# Designing a minibinder for a DUF4760 protein

The target is a DUF4760 domain-containing protein from Flavobacteriales.

Target sequence: MKEILNDFVLPSGVLLTFIAATINIYFTRKNIKTTKYIDTVTTERIKWLSIIREEITQLISIISETLVLHKKFIQDAESQNPSEQYMDDVNYEYQRHYFDSLNGNSLIYQEKIAYQEIIKRLYLLKLRFNPKEDLEILNSIQYFIGLYAQKYISDNDIDDATTELSNLSEQTQLLLKKEWEKVKLETKGK

Starting minibinder: SSKYSGYTKKDSIFVYLKNGDFAIAFVLQNEKGEIVVLVQFYPSGKVKEMTEEEFEEFLKAQQ

Co-folded model of the target and the binder:
Amino acid sequence: MKEILNDFVLPSGVLLTFIAATINIYFTRKNIKTTKYIDTVTTERIKWLSIIREEITQLISIISETLVLHKKFIQDAESQNPSEQYMDDVNYEYQRHYFDSLNGNSLIYQEKIAYQEIIKRLYLLKLRFNPKEDLEILNSIQYFIGLYAQKYISDNDIDDATTELSNLSEQTQLLLKKEWEKVKLETKGK
Amino acid sequence: SSKYSGYTKKDSIFVYLKNGDFAIAFVLQNEKGEIVVLVQFYPSGKVKEMTEEEFEEFLKAQQ
Repeated sequence: MKEILNDFVLPSGVLLTFIAATINIYFTRKNIKTTKYIDTVTTERIKWLSIIREEITQLISIISETLVLHKKFIQDAESQNPSEQYMDDVNYEYQRHYFDSLNGNSLIYQEKIAYQEIIKRLYLLKLRFNPKEDLEILNSIQYFIGLYAQKYISDNDIDDATTELSNLSEQTQLLLKKEWEKVKLETKGK
Repeated sequence: SSKYSGYTKKDSIFVYLKNGDFAIAFVLQNEKGEIVVLVQFYPSGKVKEMTEEEFEEFLKAQQ
């Protein structure tokens, strides 16, 4: 096979064709390798953005609902006037029946599980961010970790946490916009 | 007619208990500056009276 090609004494046209084919194969292999790398990185970034949007949205929803529920239980407890309701047997049975009717719905159950669920989601979400590049979101996540780690929430804490939910939402929107611009730049480089 | 006549509510605190339950604490203060904390447990609805020092110790116990 090689001897036959050598015996051709390659005319200028055949030699140029071999050179052009060799150059084309080299650039085709290089382009395929570069395209596969860019597509893989871009796909993982888009997947990461979708996960972050969903998980932060769910976290904000759960914390917001729990803060409203904290306020509701505080207000309901105040309306029962506990400073005037001594712990006699009659008053205890009335309060127990009231709280038993609330237990027939999910509200008390939501309060009982909220701490563990929120803490779990906060730590899982924290693992998705780069501590060098995503400082604003990590600071907001760390605020909520600190809040729930103290194991109590005052009225002032409810107000502060509500403000921080707005900040977390805003910082998430800024992050998603910034990362989407990176995706657009990466696709342009194709 | 109330045991806590002359007291005003200074704070309301939602407390996560170590056992997975929760309680609501009302910090009450009278004109003399004396503090009483009423802690209402859920779901039982039972109320326990605490001094400020007892409440601090109670919060530490939930850590």

All structures and binding outcomes here come from computation, and none has been measured.

## 1. Y16→F

Binder Y16, on the first strand, hydrogen-bonds to the target's H70, packs against its Y115, Y148, K151 and I153, and pairs backbones with K151. What happens when the ring loses its hydroxyl?

The variant ranks worse than the starting design. F16 keeps the backbone bond but packs only against H70 and Y115. The missing side-chain hydrogen bond and reduced packing may account for the loss in this setting.

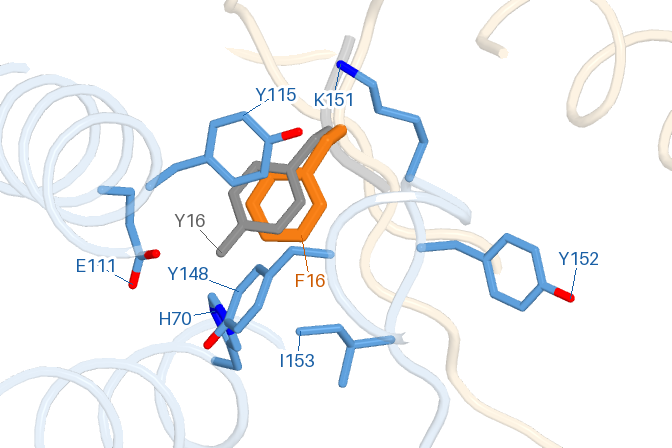
Y16→F among target residues including H70, Y115 and K151, with the old side chain gray, the new one orange and the target's residues blue. Dashes in these pictures mark polar contacts in a single prediction; some don't hold up in repeat predictions, and the text doesn't count them.

## 2. S12→V

On the same strand, S12 touches the target's I74, hydrogen-bonds to E78 and forms a backbone bond with D155. How does valine fare here?

Predicted affinity decreases sharply. Of those contacts, V12 retains only I74. Valine cannot hydrogen-bond through its side chain, and its branching may push the two backbones apart.

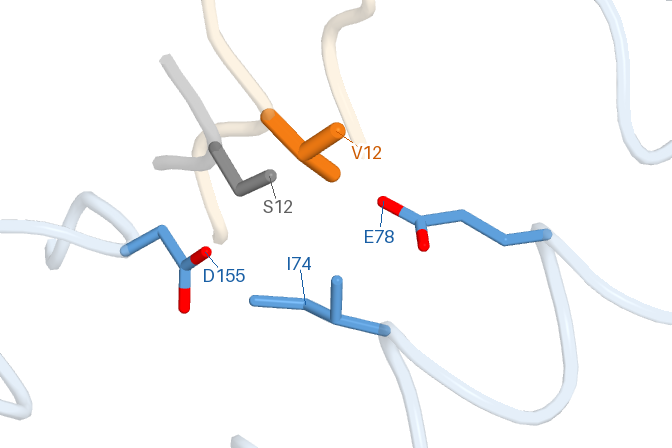
S12→V beside target I74, E78 and D155.

## 3. F22→P

Binder F22 lies on the second strand, against the target's F73, I108 and E111. What does proline do in its place?

It comes out far behind in the prediction, with no reliable placement of the binder on the target. Proline removes both the aromatic ring and a backbone NH, so it probably harms the packing and the strand together.

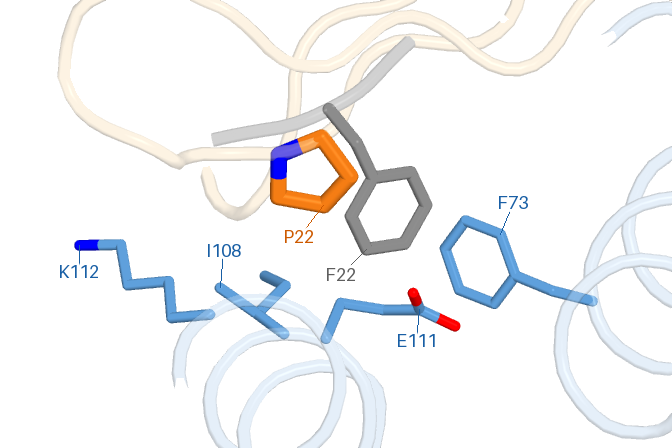
F22→P with target F73, I108, E111 and K112.

## 4. Q62→N

Q62, in the binder's helix, only grazes the target's K151. Does shortening it by one carbon matter?

The variant is a poorer predicted binder. N62 grazes K151 just as lightly, and new hydrogen bonds even appear elsewhere, so the contacts do not explain the result. Asparagine's weaker preference for helices is one possibility.

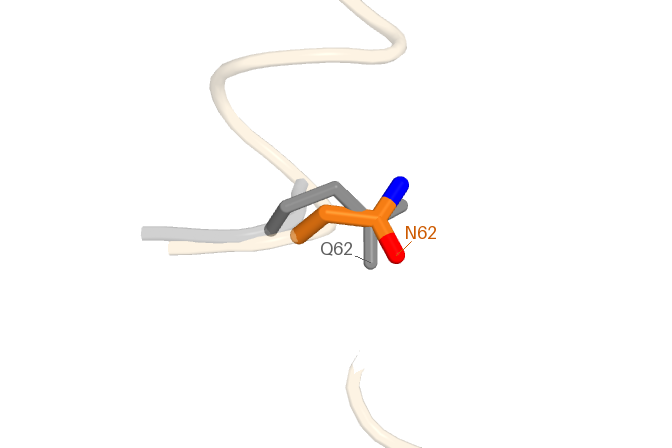
Q62→N, with no target residue close enough to be drawn.

## 5. L38→K

L38, on the binder's third strand, rests against the target's S83. What follows from putting a charge there?

The ranking hardly moves, and the starting design remains the current lead. K38 makes no lasting contact with the target, which suggests that the leucine's contact contributes little.

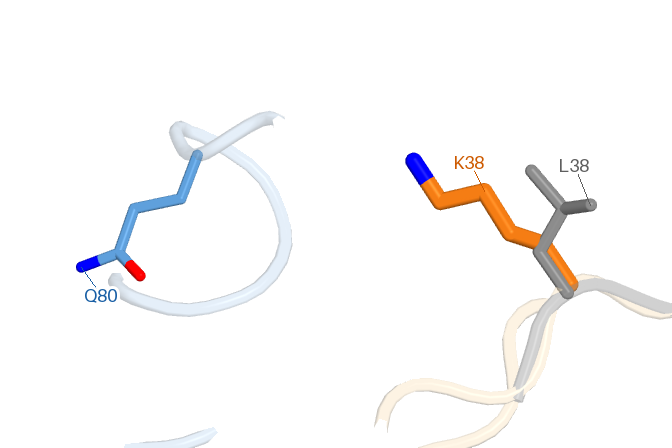
L38→K near target Q80, with the old binder laid onto the new pose.

## 6. F22→Y

Binder F22 packs against the target's F73, I108 and E111. What is the effect of adding a hydroxyl to its ring?

This variant ranks better and becomes the current lead. Y22 stays on F73 and I108 but leaves E111. Elsewhere, binder D11 gains a hydrogen bond to target N156, binder V15 reaches target Y152, and binder I24 reaches target A77, while a few other contacts lapse. The hydroxyl finds no evident partner, so the benefit may come from a small change in how the binder sits.

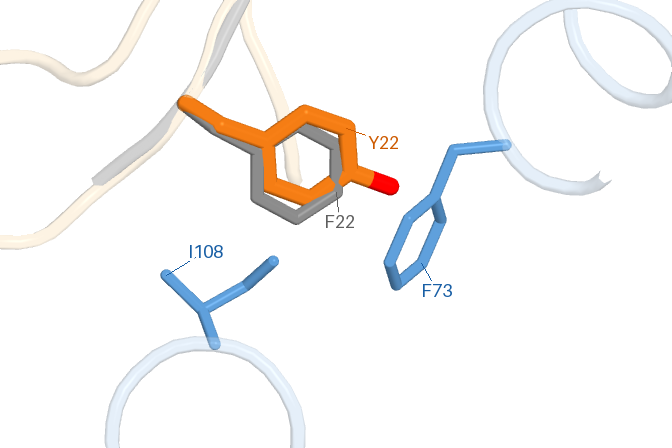
F22→Y against target F73 and I108, with the old binder laid onto the new pose.

## 7. Y16→F

With Y22 in place, binder Y16 touches the target's H70 and K151, hydrogen-bonding to the first and pairing backbones with the second. How does phenylalanine compare in this background?

The two are about level in the prediction, and the current lead keeps Y16. F16 loses the bond to H70 but keeps the other contacts and adds target E111, K112 and Y115. This wider packing may offset the missing hydroxyl, whereas in the first variant the packing shrank.

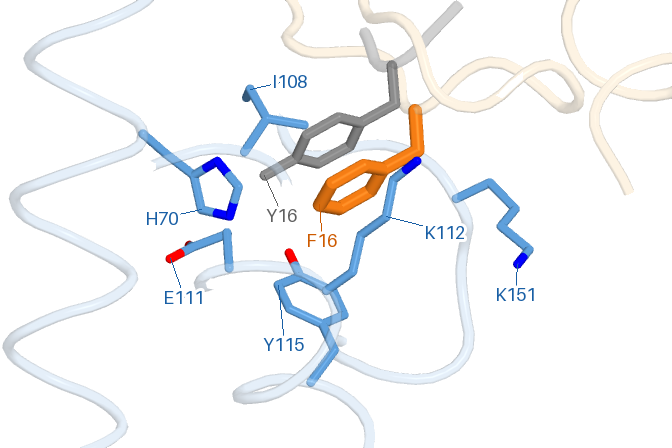
Y16→F with target H70, I108, E111, K112, Y115 and K151.

## 8. I13→V

I13, on the binder's first strand, packs against Y152 and S154 of the target's strand. What does removing one methyl group do?

Predicted affinity increases, and V13 joins Y22 in the current lead. Valine keeps both contacts, and binder P43 now touches target R96. The smaller side chain still suits a strand and may fit more easily, though the contacts give no clear explanation.

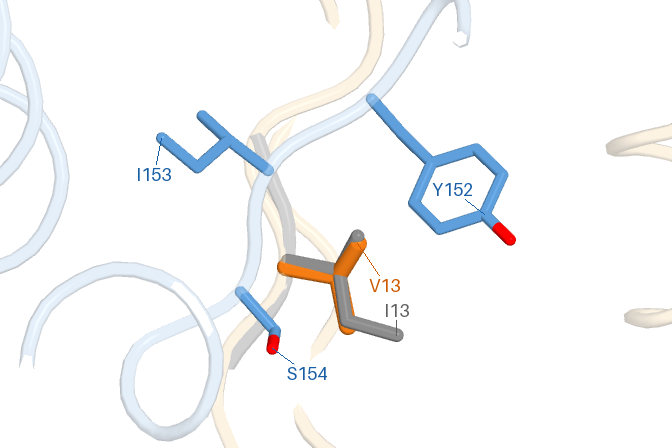
I13→V beside target Y152, I153 and S154.

## 9. K46→T

K46 sits on the binder's fourth strand and has no stable contact with the target. Does threonine change anything?

The variant ranks about the same and is not carried forward. T46 also stays clear of the target. Binder P43 loses its contact with target R96, apparently at little cost.

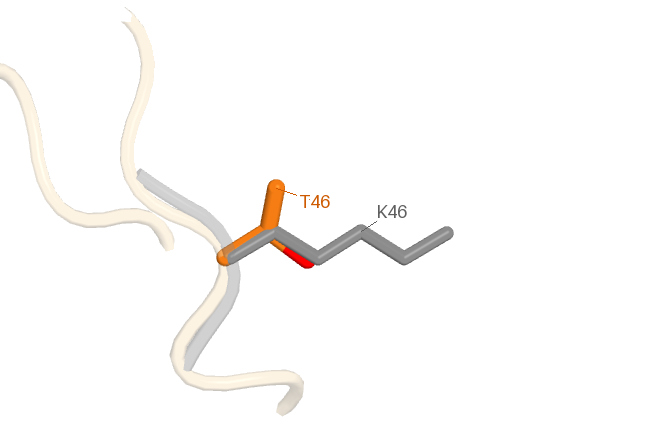
K46→T, with the old binder laid onto the new pose and no target residue close enough to be drawn.

## 10. T51→S

T51 lies in a binder loop, likewise without a lasting target contact. How does serine compare?

Predicted affinity is essentially unchanged, so T51 stays. S51 gains no partner, and binder P43 again leaves target R96. A conservative substitution away from the interface seems to matter little here.

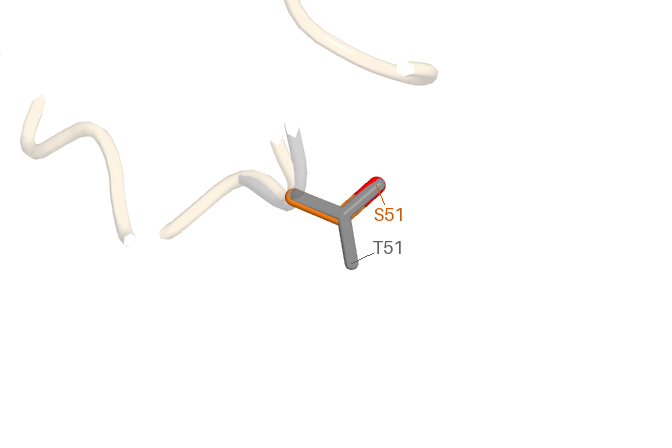
T51→S, with the old binder laid onto the new pose and no target residue within drawing range.

## 11. L59→F

From the binder's helix, L59 packs against the target's Y152. What happens when an aromatic ring takes over?

The variant is far inferior by the score. F59 still touches Y152, but binder D11 loses its hydrogen bond to target N156, and binder G20 loses its bond to target K112, despite gains at target D155. The rigid ring may fit poorly enough to shift the rest of the interface.

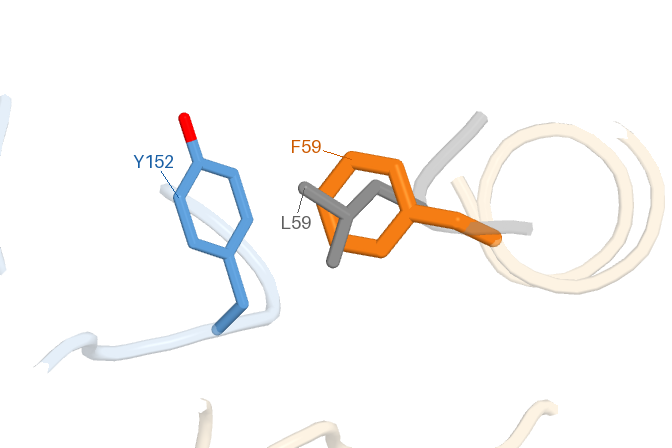
L59→F against target Y152.

## 12. F14→I

Binder F14, on the first strand, packs against the target's H70, F73, I74 and I108 and pairs backbones with I153. How does a branched aliphatic side chain perform?

It ranks much worse. I14 keeps the backbone bond and three packing partners but no longer reaches I108. Binder Y16 and G20 also lose their hydrogen bonds to target H70 and K112. The broad ring probably fills this largely nonpolar patch in a way isoleucine cannot.

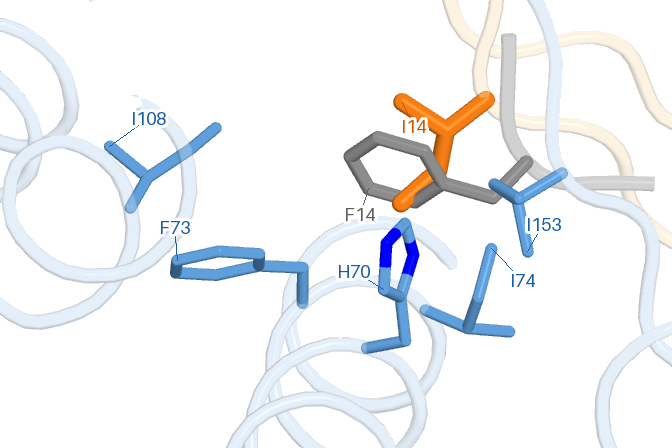
F14→I among target H70, F73, I74, I108 and I153.

## 13. L59→H

Binder L59 has the target's Y152 as its packing partner. What about histidine, a smaller and more polar ring than phenylalanine?

The result is a much poorer predicted binder. H59 touches Y152, while binder S12 loses its bond to target E78 and binder Y22 leaves target F73. Both rings keep the local contact yet fare badly, which suggests that leucine's shape matters.

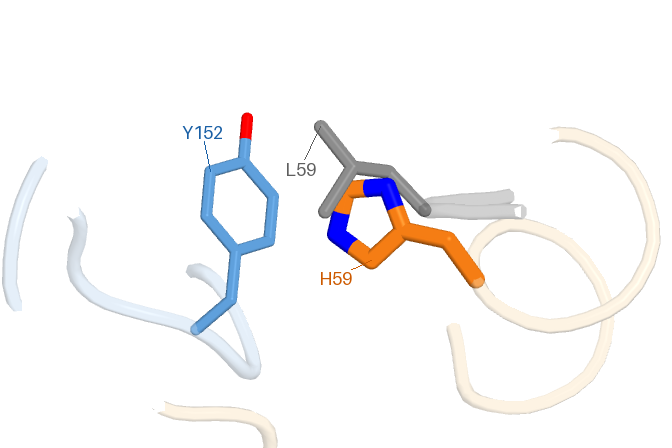
L59→H against target Y152.

## 14. D11→P

D11, on the binder's first strand, hydrogen-bonds to the target's N156 and to the backbone of D155, though it also lies near D155's negative charge. What comes of substituting proline?

The variant falls far behind in the prediction, and its position on the target becomes uncertain. Proline removes the like charge, but it also gives up aspartate's hydrogen bonds and probably distorts the strand next to where the backbones pair.

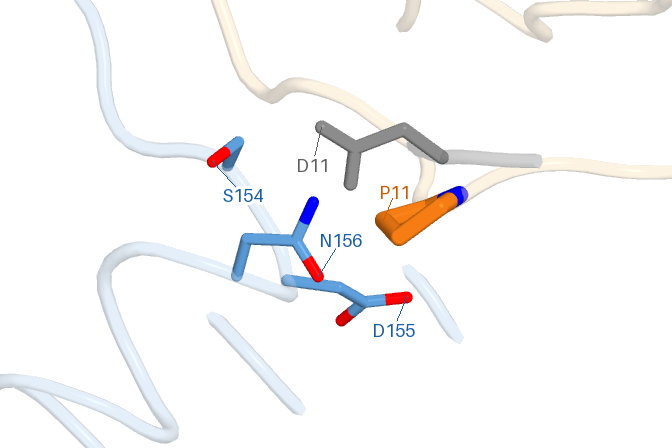
D11→P near target S154, D155 and N156, with the variant laid onto the earlier design's pose.

## 15. G45→F

G45, on the binder's fourth strand, just brushes the target's Y86. How does a large side chain affect the design?

Predicted affinity decreases. F45 packs against target Y92, Q95, R96 and F99, but binder D11, S12 and F14 lose contacts with target N156, E78 and I74, respectively. The new packing may pull the first strand out of position, or the backbone may need glycine's flexibility.

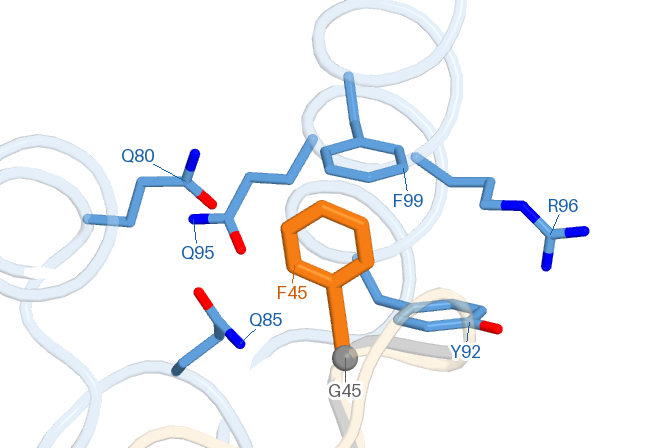
G45→F near target residues including Y92, Q95, R96 and F99, with the old binder laid onto the new pose.

## 16. K9→H

K9, on the binder's first strand, forms a salt bridge with the target's E78. How does histidine do in that role?

The variant ranks far worse. H9 scarcely reaches E78. Histidine is shorter and mostly uncharged at neutral pH, so the lost salt bridge is the likely cause.

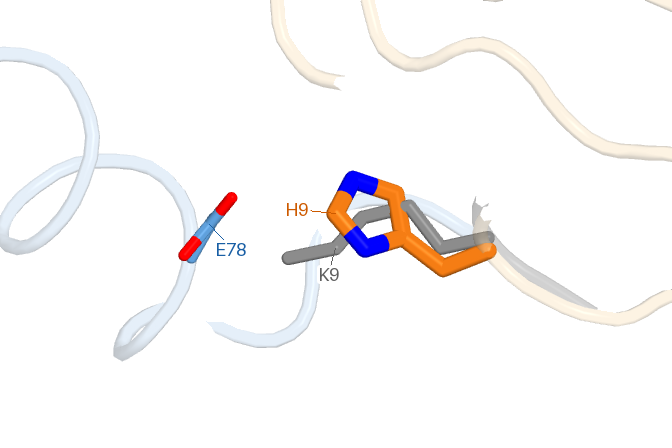
K9→H beside target E78, with the old binder laid onto the new pose.

## 17. G20→P

On the second strand, binder G20 hydrogen-bonds through its backbone to the target's K112. What is the effect of proline here?

It comes out behind in the prediction. P20 touches target N105 and loses the K112 bond, while binder F14 leaves target I74. Proline's ring probably prevents the backbone geometry that glycine allows.

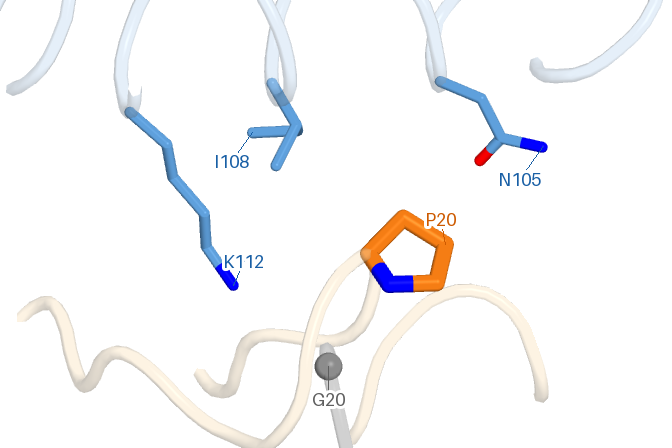
G20→P with target N105, I108 and K112.

## 18. Y22→R

Binder Y22 rests on the target's F73 and I108, with the acidic E111 nearby. How does arginine compare?

It is a far poorer predicted binder. R22 keeps I108 and forms a salt bridge with E111, but loses F73. Binder F14 also leaves target I108, and binder Y16 and G20 lose contacts with target K112. The new charge pair apparently cannot replace aromatic packing.

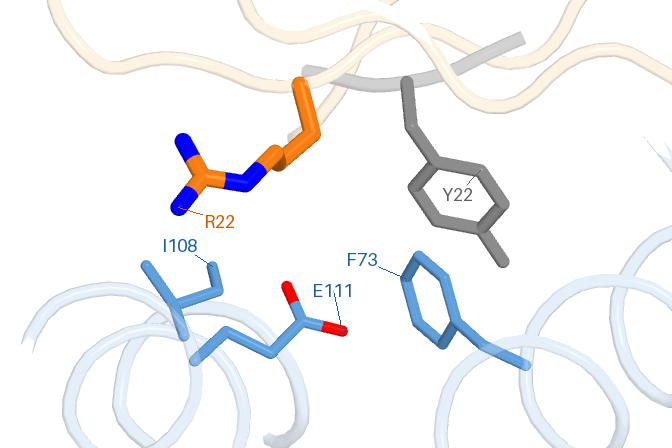
Y22→R with target F73, I108 and E111.

## What this target wants

The best design carries F22→Y and I13→V. It ranks far better than the start, and its interface is predicted with confidence.

Final sequence: SSKYSGYTKKDSVFVYLKNGDYAIAFVLQNEKGEIVVLVQFYPSGKVKEMTEEEFEEFLKAQQ

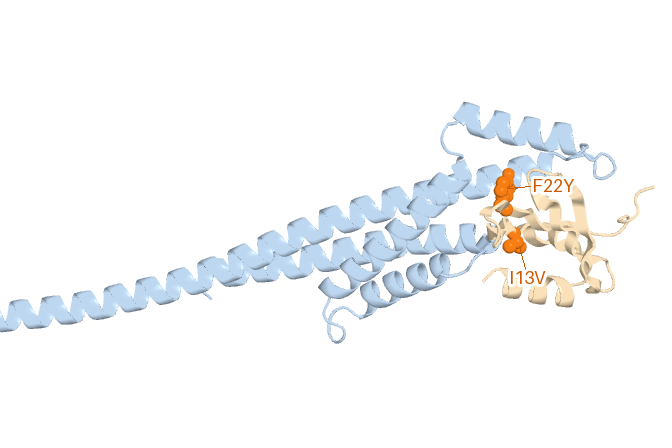
The final complex, with the target pale blue, the binder pale orange and the side chains of F22→Y and I13→V as orange spheres.

The predictions favor a binder strand that pairs with the target's own, through backbone bonds from binder S12, F14 and Y16 to target D155, I153 and K151. Near its start, they favor lysine at binder position 9 and a small polar serine at 12, both facing target E78, with D11 bonding to target N156.

The target's patch around F73 and I108 appears to want aromatic rings: phenylalanine at binder position 14 and preferably tyrosine at 22. Binder I24 and F26 extend the packing toward target A77, though neither was varied. At binder position 16, tyrosine is the safer choice, since phenylalanine matches it in only one of two backgrounds. Against target Y152, the predictions favor aliphatic side chains, valine at binder position 13 and leucine at 59.

Binder positions 38, 46 and 51 tolerate the substitutions tried. The predictions argue against proline at 11, 20 or 22, rings at 45 or 59, asparagine at 62, and trading the ring at 22 for a salt bridge.